User: The target is the LysR family transcriptional regulator substrate-binding protein from Bacillus haynesii.

Target sequence: MENDRLAIRPILTEPLFLAIPNERENWMTGQLRKLMDSVRPNAEKIPLALKTAEDVPFILLKEGYSFRRIVLDLCAEEGFQPKVTFKTSSIETAQSLVEHGMGVTVVPRMVMRQGSDKIVYVPLQSDPSRTLVFAYPETCYLSRAARAFMETAKKNQTSMYEEV

Starting minibinder: SIFSLLIRVLRELRPELRRLGVSDAQIDAQIDRLRRARAARRSGREAPATSEADVAVPFSFPDPDGNESSVVVSPVDSDGAAEALRRH

In silico complex, binder last:
Amino acid sequence: MENDRLAIRPILTEPLFLAIPNERENWMTGQLRKLMDSVRPNAEKIPLALKTAEDVPFILLKEGYSFRRIVLDLCAEEGFQPKVTFKTSSIETAQSLVEHGMGVTVVPRMVMRQGSDKIVYVPLQSDPSRTLVFAYPETCYLSRAARAFMETAKKNQTSMYEEV
Amino acid sequence: SIFSLLIRVLRELRPELRRLGVSDAQIDAQIDRLRRARAARRSGREAPATSEADVAVPFSFPDPDGNESSVVVSPVDSDGAAEALRRH
């Protein structure tokens, strides 16, 4: 009933990844420890169950962020609540904490640090994703400039990974 | 990042936006706004609601009759889209 009078047009759906430190840490146990102990030519290609992180330090955004809710919902779907040791105001800060060995976090593909040798981004078995959209009032007739903007963004969505 | 995509789109569309009545000053102002938001997010100095994971980025485009069309880029489940559209 409450559609809130917004028209929605998808731009892209992108996968979510577990970001972990690229060095073995004392808190790494179970399958996560095995991942870090192996020769790692395919570590970034072998999906991991998010539940593997149930007992390790977890870094989340502060309350009030929608992405925090997304991550908590993923954990709940796998039957656990993460052990949150840090709350941050940005995914960039969360990734800096991972880089320094303070825990793990979940990130969308578009914010992954390209070429980093300090963070490993591991795909998740549940193949979680999030969708970004254009939203506008349903009663609004979009101008030609607005339509061109939306079509061009959709055509060029892969550019999200080029300029950091 | 979504900011990088939006900046690239604005640059690619500049000739067409000009033909549709959007000035270079308007286009440049939007690009500069996106660059500043991207830089602030990377430094961790952003306010909580402006994280890239919670982006609600409004854009206004003129139509041929002189009115403006407002469009927001947002996560699909974000309450921020409605708030951003209410601003313009």

Reply: All structures and binding outcomes here are computer predictions, not measurements.

User: Is the E46A mutant an improvement over the starting binder?

Reply: No, it is predicted to be on par. Binder position 46 lies in a loop, where neither glutamate nor alanine keeps a steady contact with the target. A few contacts drop out elsewhere, including binder E12 against target T152, at no apparent cost. The starting design remains the incumbent, the best so far.

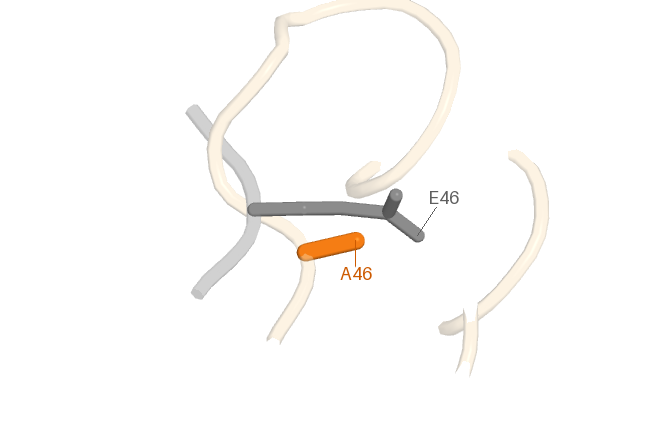
E46A is shown with the old side chain gray and the new one orange; target residues, blue in close-ups, are too distant to be drawn. Only one of the repeated predictions is pictured each time, with dashes for its possible hydrogen bonds; some don't hold up in repeat predictions, and the text doesn't count them.

User: Evaluate L5M with L6P: better binder, worse binder, or equivalent?

Reply: A worse binder, by prediction. In the binder's first helix, L5 rests against target N156, Q157 and M160, whereas M5 meets A153 instead. Binder L6 packs against target F149, which P6 only grazes. Proline also tends to disrupt helices, a plausible cause, though the two replacements cannot be separated here.

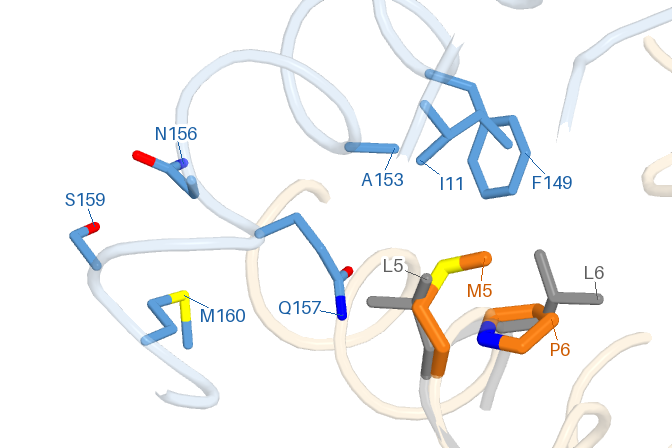
L5M and L6P are shown with target residues including F149, A153, N156, Q157 and M160.

User: For E16F, which way does binding move, if at all?

Reply: The predictions show no move either way. Binder E16, in the first helix, hardly reaches target A148, while F16 lies against both A148 and R144. Covering more of this patch seems to add little, and the incumbent stays.

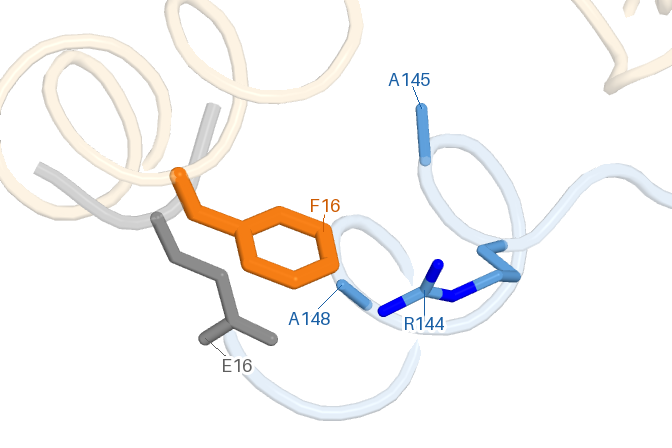
E16F is shown beside target R144, A145 and A148.

User: Would swapping the incumbent for I2Q improve our hit?

Reply: No, it is a predicted setback. I2, at the start of the binder's first helix, packs against target M160, while the glutamine cannot be placed with confidence. Losing a hydrophobic partner for the methionine may be the cost, but the uncertain pose keeps that explanation tentative.

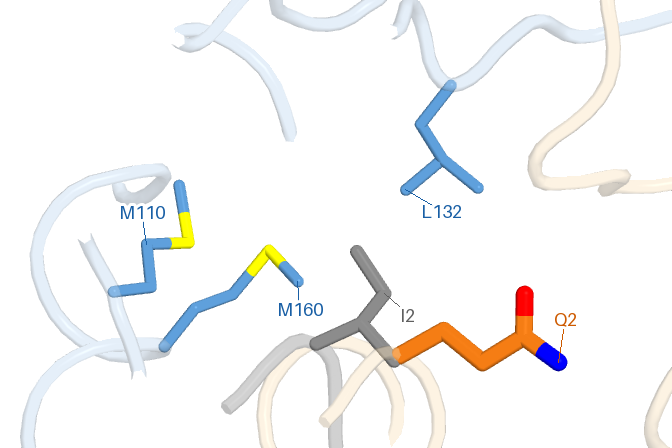
I2Q is shown with target M110, L132 and M160.

User: Summarise the binding consequence of V9T with S74N.

Reply: Predicted binding is enhanced, and this mutant becomes the incumbent. In the binder's first helix, T9 keeps valine's packing against target F149, T152 and A153 and adds a hydrogen bond to N156. Threonine has nearly valine's shape plus a hydroxyl, which may suit a hydrophobic patch with a polar rim. On the binder's second strand, position 74 makes the same backbone hydrogen bond with target V133 as before.

Elsewhere, binder I2 gains target M110, while the losses include a salt bridge from binder R8 to target E162. This pair alone cannot show which replacement helps.

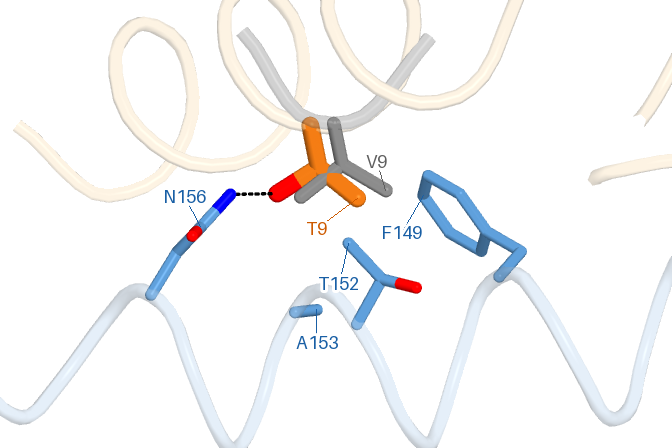
V9T is shown among target F149, T152, A153 and N156.

User: Is A47L with S78E an improvement over this incumbent?

Reply: No, it is modelled as level, so neither is kept. Both sit in binder loops. Position 47 only brushes target Y65 with either side chain, while E78 packs against target L6, which serine scarcely reaches. A salt bridge also appears between binder D77 and target R69, with no net benefit.

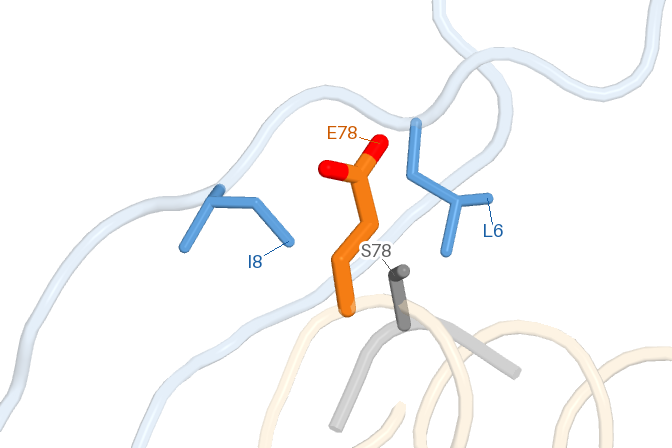
S78E is shown near target L6 and I8.

User: How does V73L with N74V rate: better, worse, or equivalent?

Reply: Equivalent in the predictions. On the binder's second strand, V73 touches target I11 and F134, and L73 keeps only F134. Binder position 74 retains its hydrogen bond to target V133, understandably, since that bond runs between backbones. The incumbent stands.

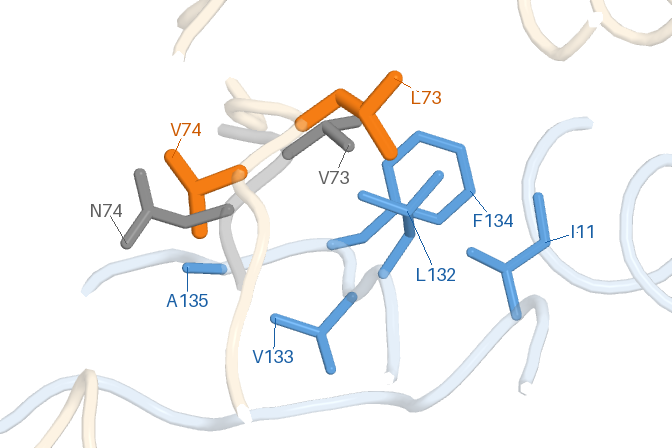
V73L and N74V are shown with target I11 and the stretch from L132 to A135.

User: Give the direction of any change in binding for P75L.

Reply: No shift is predicted. Binder P75, on the second strand, sits against target L132, and leucine makes only a glancing contact there. Binder I2 and V73 also lose target M110 and I11, respectively, so these contacts appear dispensable in this setting.

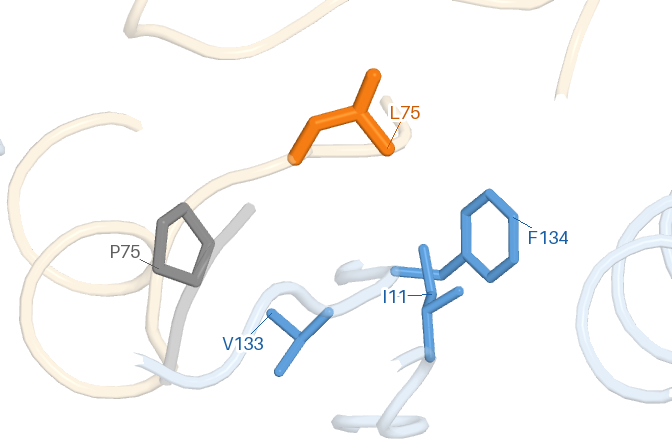
P75L is shown with target I11, V133 and F134, the old binder laid onto the new pose.

User: Would moving to R41A with A47T improve our hit?

Reply: Yes, an improvement is predicted, and both pass into the new incumbent. R41, in the binder's second helix, has a backbone hydrogen bond to target S90, whereas A41 merely skims target E92. Binder loop position 47 still just brushes target Y65.

The gains lie elsewhere: binder E46 packs against target S90, and binder D54 packs against target Y65 and hydrogen-bonds to S66, although binder I2 loses target M110. The pair may let the loop settle more closely, but neither replacement can take the credit alone.

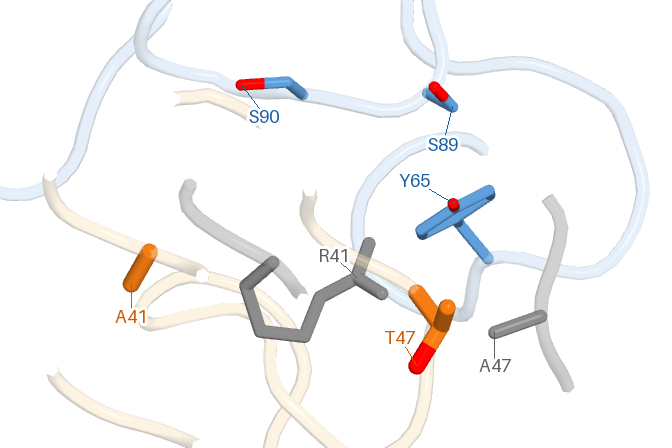
R41A and A47T are shown with target Y65, S89 and S90.

User: What does L6M with L85E mean for binding?

Reply: Computed binding is unaltered. In the binder's first helix, M6 keeps leucine's contact with target F149 and also reaches I11, F134 and A153. In the third helix, binder L85 rests on target L6 and A135, whereas E85 only grazes target P10. A hydrophobic gain and loss may cancel, or both may matter little. Neither is carried forward.

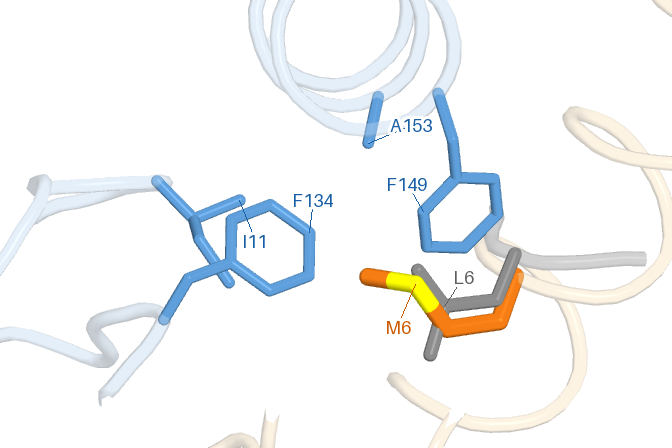
L6M is shown with target I11, F134, F149 and A153.

User: Does L5H with V72L improve on the incumbent?

Reply: No, it is expected to bind about as well. In the first helix, binder H5 keeps leucine's packing against target N156, Q157 and M160, adds A153, and hydrogen-bonds to S159 and the A153 backbone. Binder strand position 72 keeps its backbone bond with target A135. Other contacts appear too, but binder T9 loses its hydrogen bond to target N156, possibly offsetting the gains.

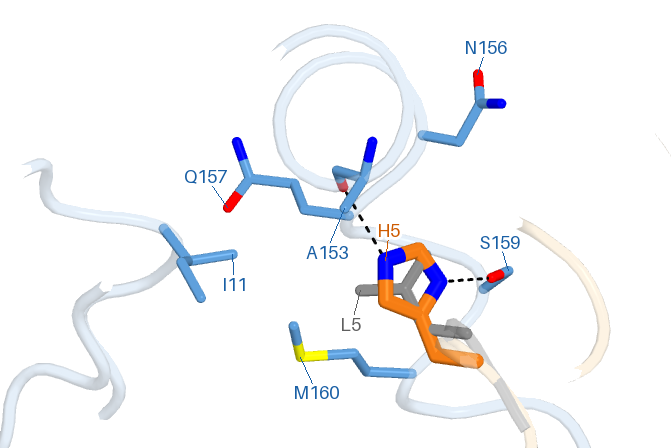
L5H is shown with target residues including A153, N156, Q157, S159 and M160.

User: Evaluate L13R with T47S: better, worse, or equivalent?

Reply: A far worse binder, according to the predictions. L13, in the binder's first helix, nestles against target A148, F149 and T152. Arginine touches and hydrogen-bonds to T152 but loses the other two. In the binder loop, S47 stays in light contact with target Y65 and also brushes S89. Putting a charge on a largely hydrophobic patch is the likelier cause, though it is not tested alone.

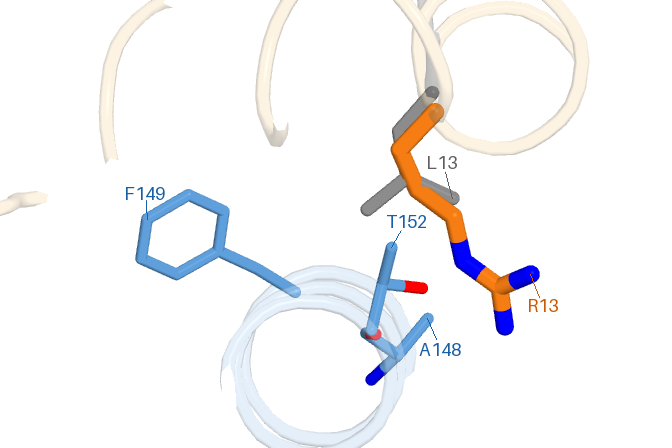
L13R is shown against target A148, F149 and T152.

User: For E46A on the current incumbent, which way does binding go?

Reply: Neither up nor down, as modelled. Binder E46 now has contacts to lose: it packs against target S90 and hydrogen-bonds to both S90 and the I91 backbone. Alanine only skims target Y65, S89 and S90. Such loop hydrogen bonds may be worth little because water competes for them. The incumbent keeps E46.

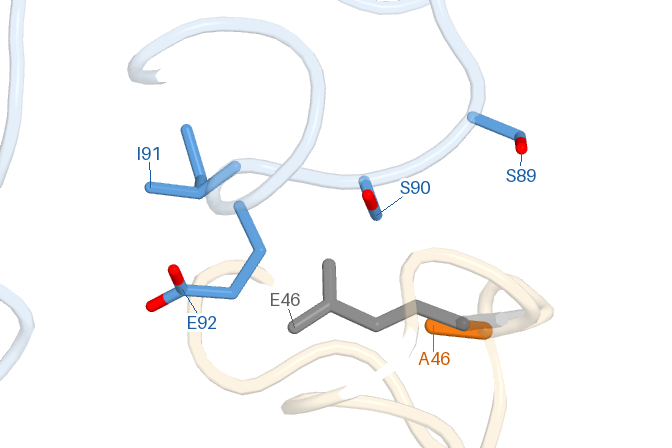
E46A is shown with target S89, S90, I91 and E92.

User: Would swapping the incumbent for N74S give a better hit?

Reply: Yes, predicted binding improves, and this mutant, which restores the starting serine, is the new incumbent. The binder strand's backbone bond to target V133 is unchanged, and the only gain is binder S69 packing against target S143, so the contacts do not readily explain the result. It does suggest that V9T, rather than S74N, is the useful half of that earlier pair.

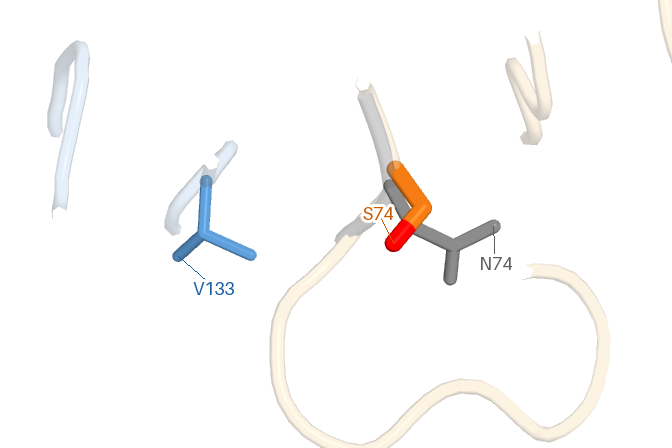
N74S is shown beside target V133.

User: Summarise the effect of D54L on binding.

Reply: Predicted binding is reduced. In the binder loop, D54 packs against target Y65 and S66 and hydrogen-bonds to the S66 side chain and the backbones of S66 and F67. Leucine holds no lasting contact. This site seems to need a compact hydrogen-bond acceptor, a role that a hydrocarbon side chain cannot fill.

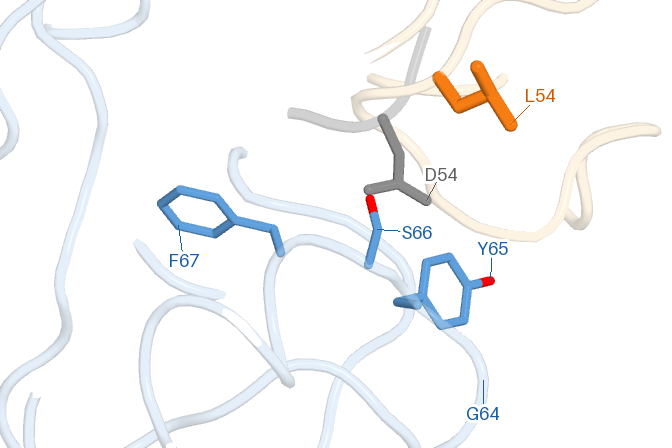
D54L is shown with target G64, Y65, S66 and F67.

User: Is L13Y with E16K an improvement over the incumbent?

Reply: No, it is a large predicted step backward. In the first helix, binder Y13 keeps target A148 and T152 but loses F149, and K16 gives up glutamate's faint touch on target A148. Tyrosine and arginine at binder position 13 both lose F149, which points to leucine's fit there as important, although each comes with a second replacement.

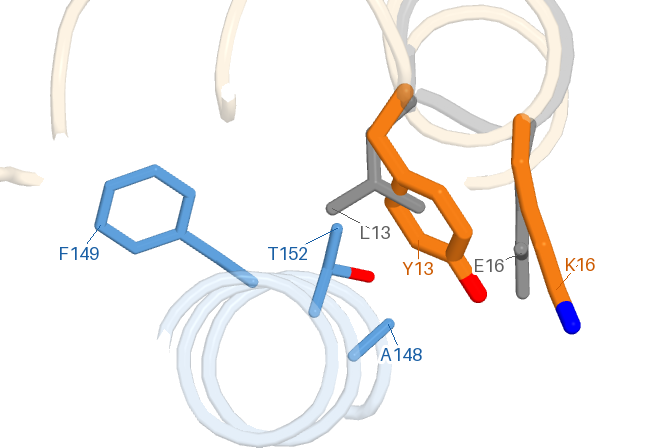
L13Y and E16K are shown with target A148, F149 and T152.

User: Is E12K with E52K a better, worse, or equivalent binder?

Reply: Much worse, by prediction. Binder helix position 12 hydrogen-bonds to target N156 with either side chain. In the loop, binder E52 packs against target V111 and makes a backbone hydrogen bond to R130, whereas K52 moves to target G64 and Y65. Binder A53 also loses target F67 and R130, and binder P48 loses target Y65. A displaced loop is a plausible cause, but either charge reversal could contribute.

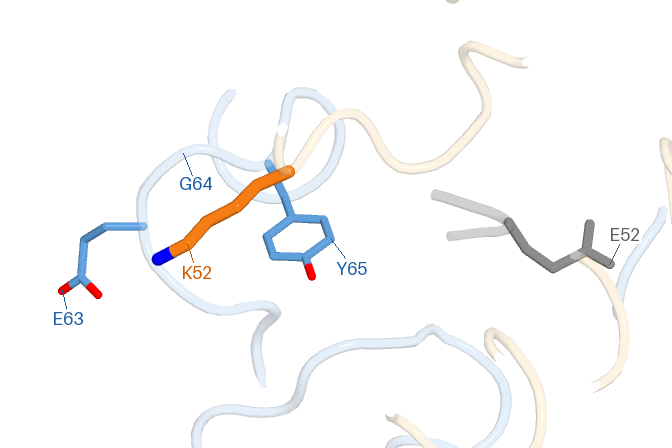
E52K is shown with target E63, G64 and Y65, the old binder laid onto the new pose.

User: For T9L with A41N, indicate the direction of any change.

Reply: Downward: predicted binding deteriorates. Binder L9 still touches target T152 and A153 but loses F149 and the hydrogen bond to N156, and nearby binder L5 loses target N156 and Q157. Binder position 41, in the second helix, only skims target E92 either way. Leucine may be too bulky where valine and threonine fit, though a role for A41N cannot be excluded.

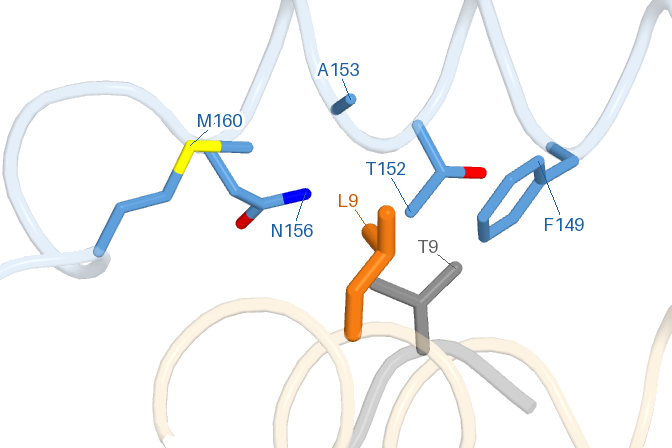
T9L is shown with target F149, T152, A153, N156 and M160.

User: Which design ranks best overall, and what does this target want from a binder?

Reply: The best carries V9T, R41A and A47T. It is predicted to bind far better than the start, with a confidently modelled interface.

Its sequence: SIFSLLIRTLRELRPELRRLGVSDAQIDAQIDRLRRARAAARSGRETPATSEADVAVPFSFPDPDGNESSVVVSPVDSDGAAEALRRH

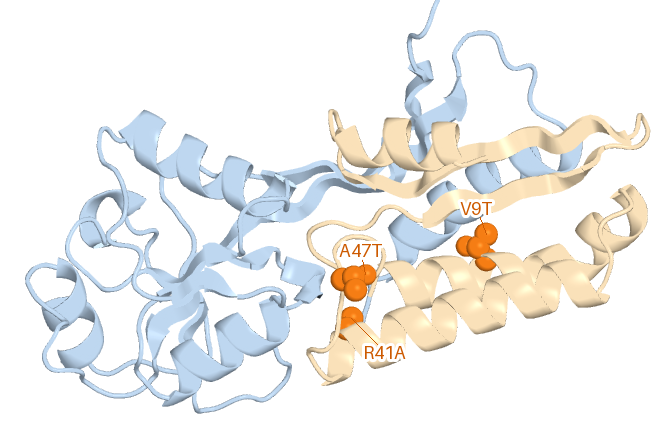
The whole complex is shown with the target pale blue, the binder pale orange, and V9T, R41A and A47T as orange spheres.

The predictions favor a hydrophobic face around target F149, supplied by binder L6, L10, L13, F59 and F61. Leucine looks best among the residues tried at binder position 13, and position 9 seems to suit a small branched side chain, especially threonine, which also bonds to target N156. At binder position 2, isoleucine is favored over glutamine.

In the binder loop, they favor aspartate at 54 for target S66 and F67, E52 and A53 beside target R130, and T47 together with A41 in the second helix. Binder V72, S74 and V76 pair through their backbones with target A135, V133 and T131. Several side-chain changes along this strand are tolerated, though serine outranks asparagine at 74.

The predictions argue against leucine at binder position 54 and, with the caution that these come from paired replacements, against proline at 6, extra bulk at 9, arginine or tyrosine at 13, and lysines at 12 and 52. Added contacts alone, as at 16 or 78, bring no predicted gain.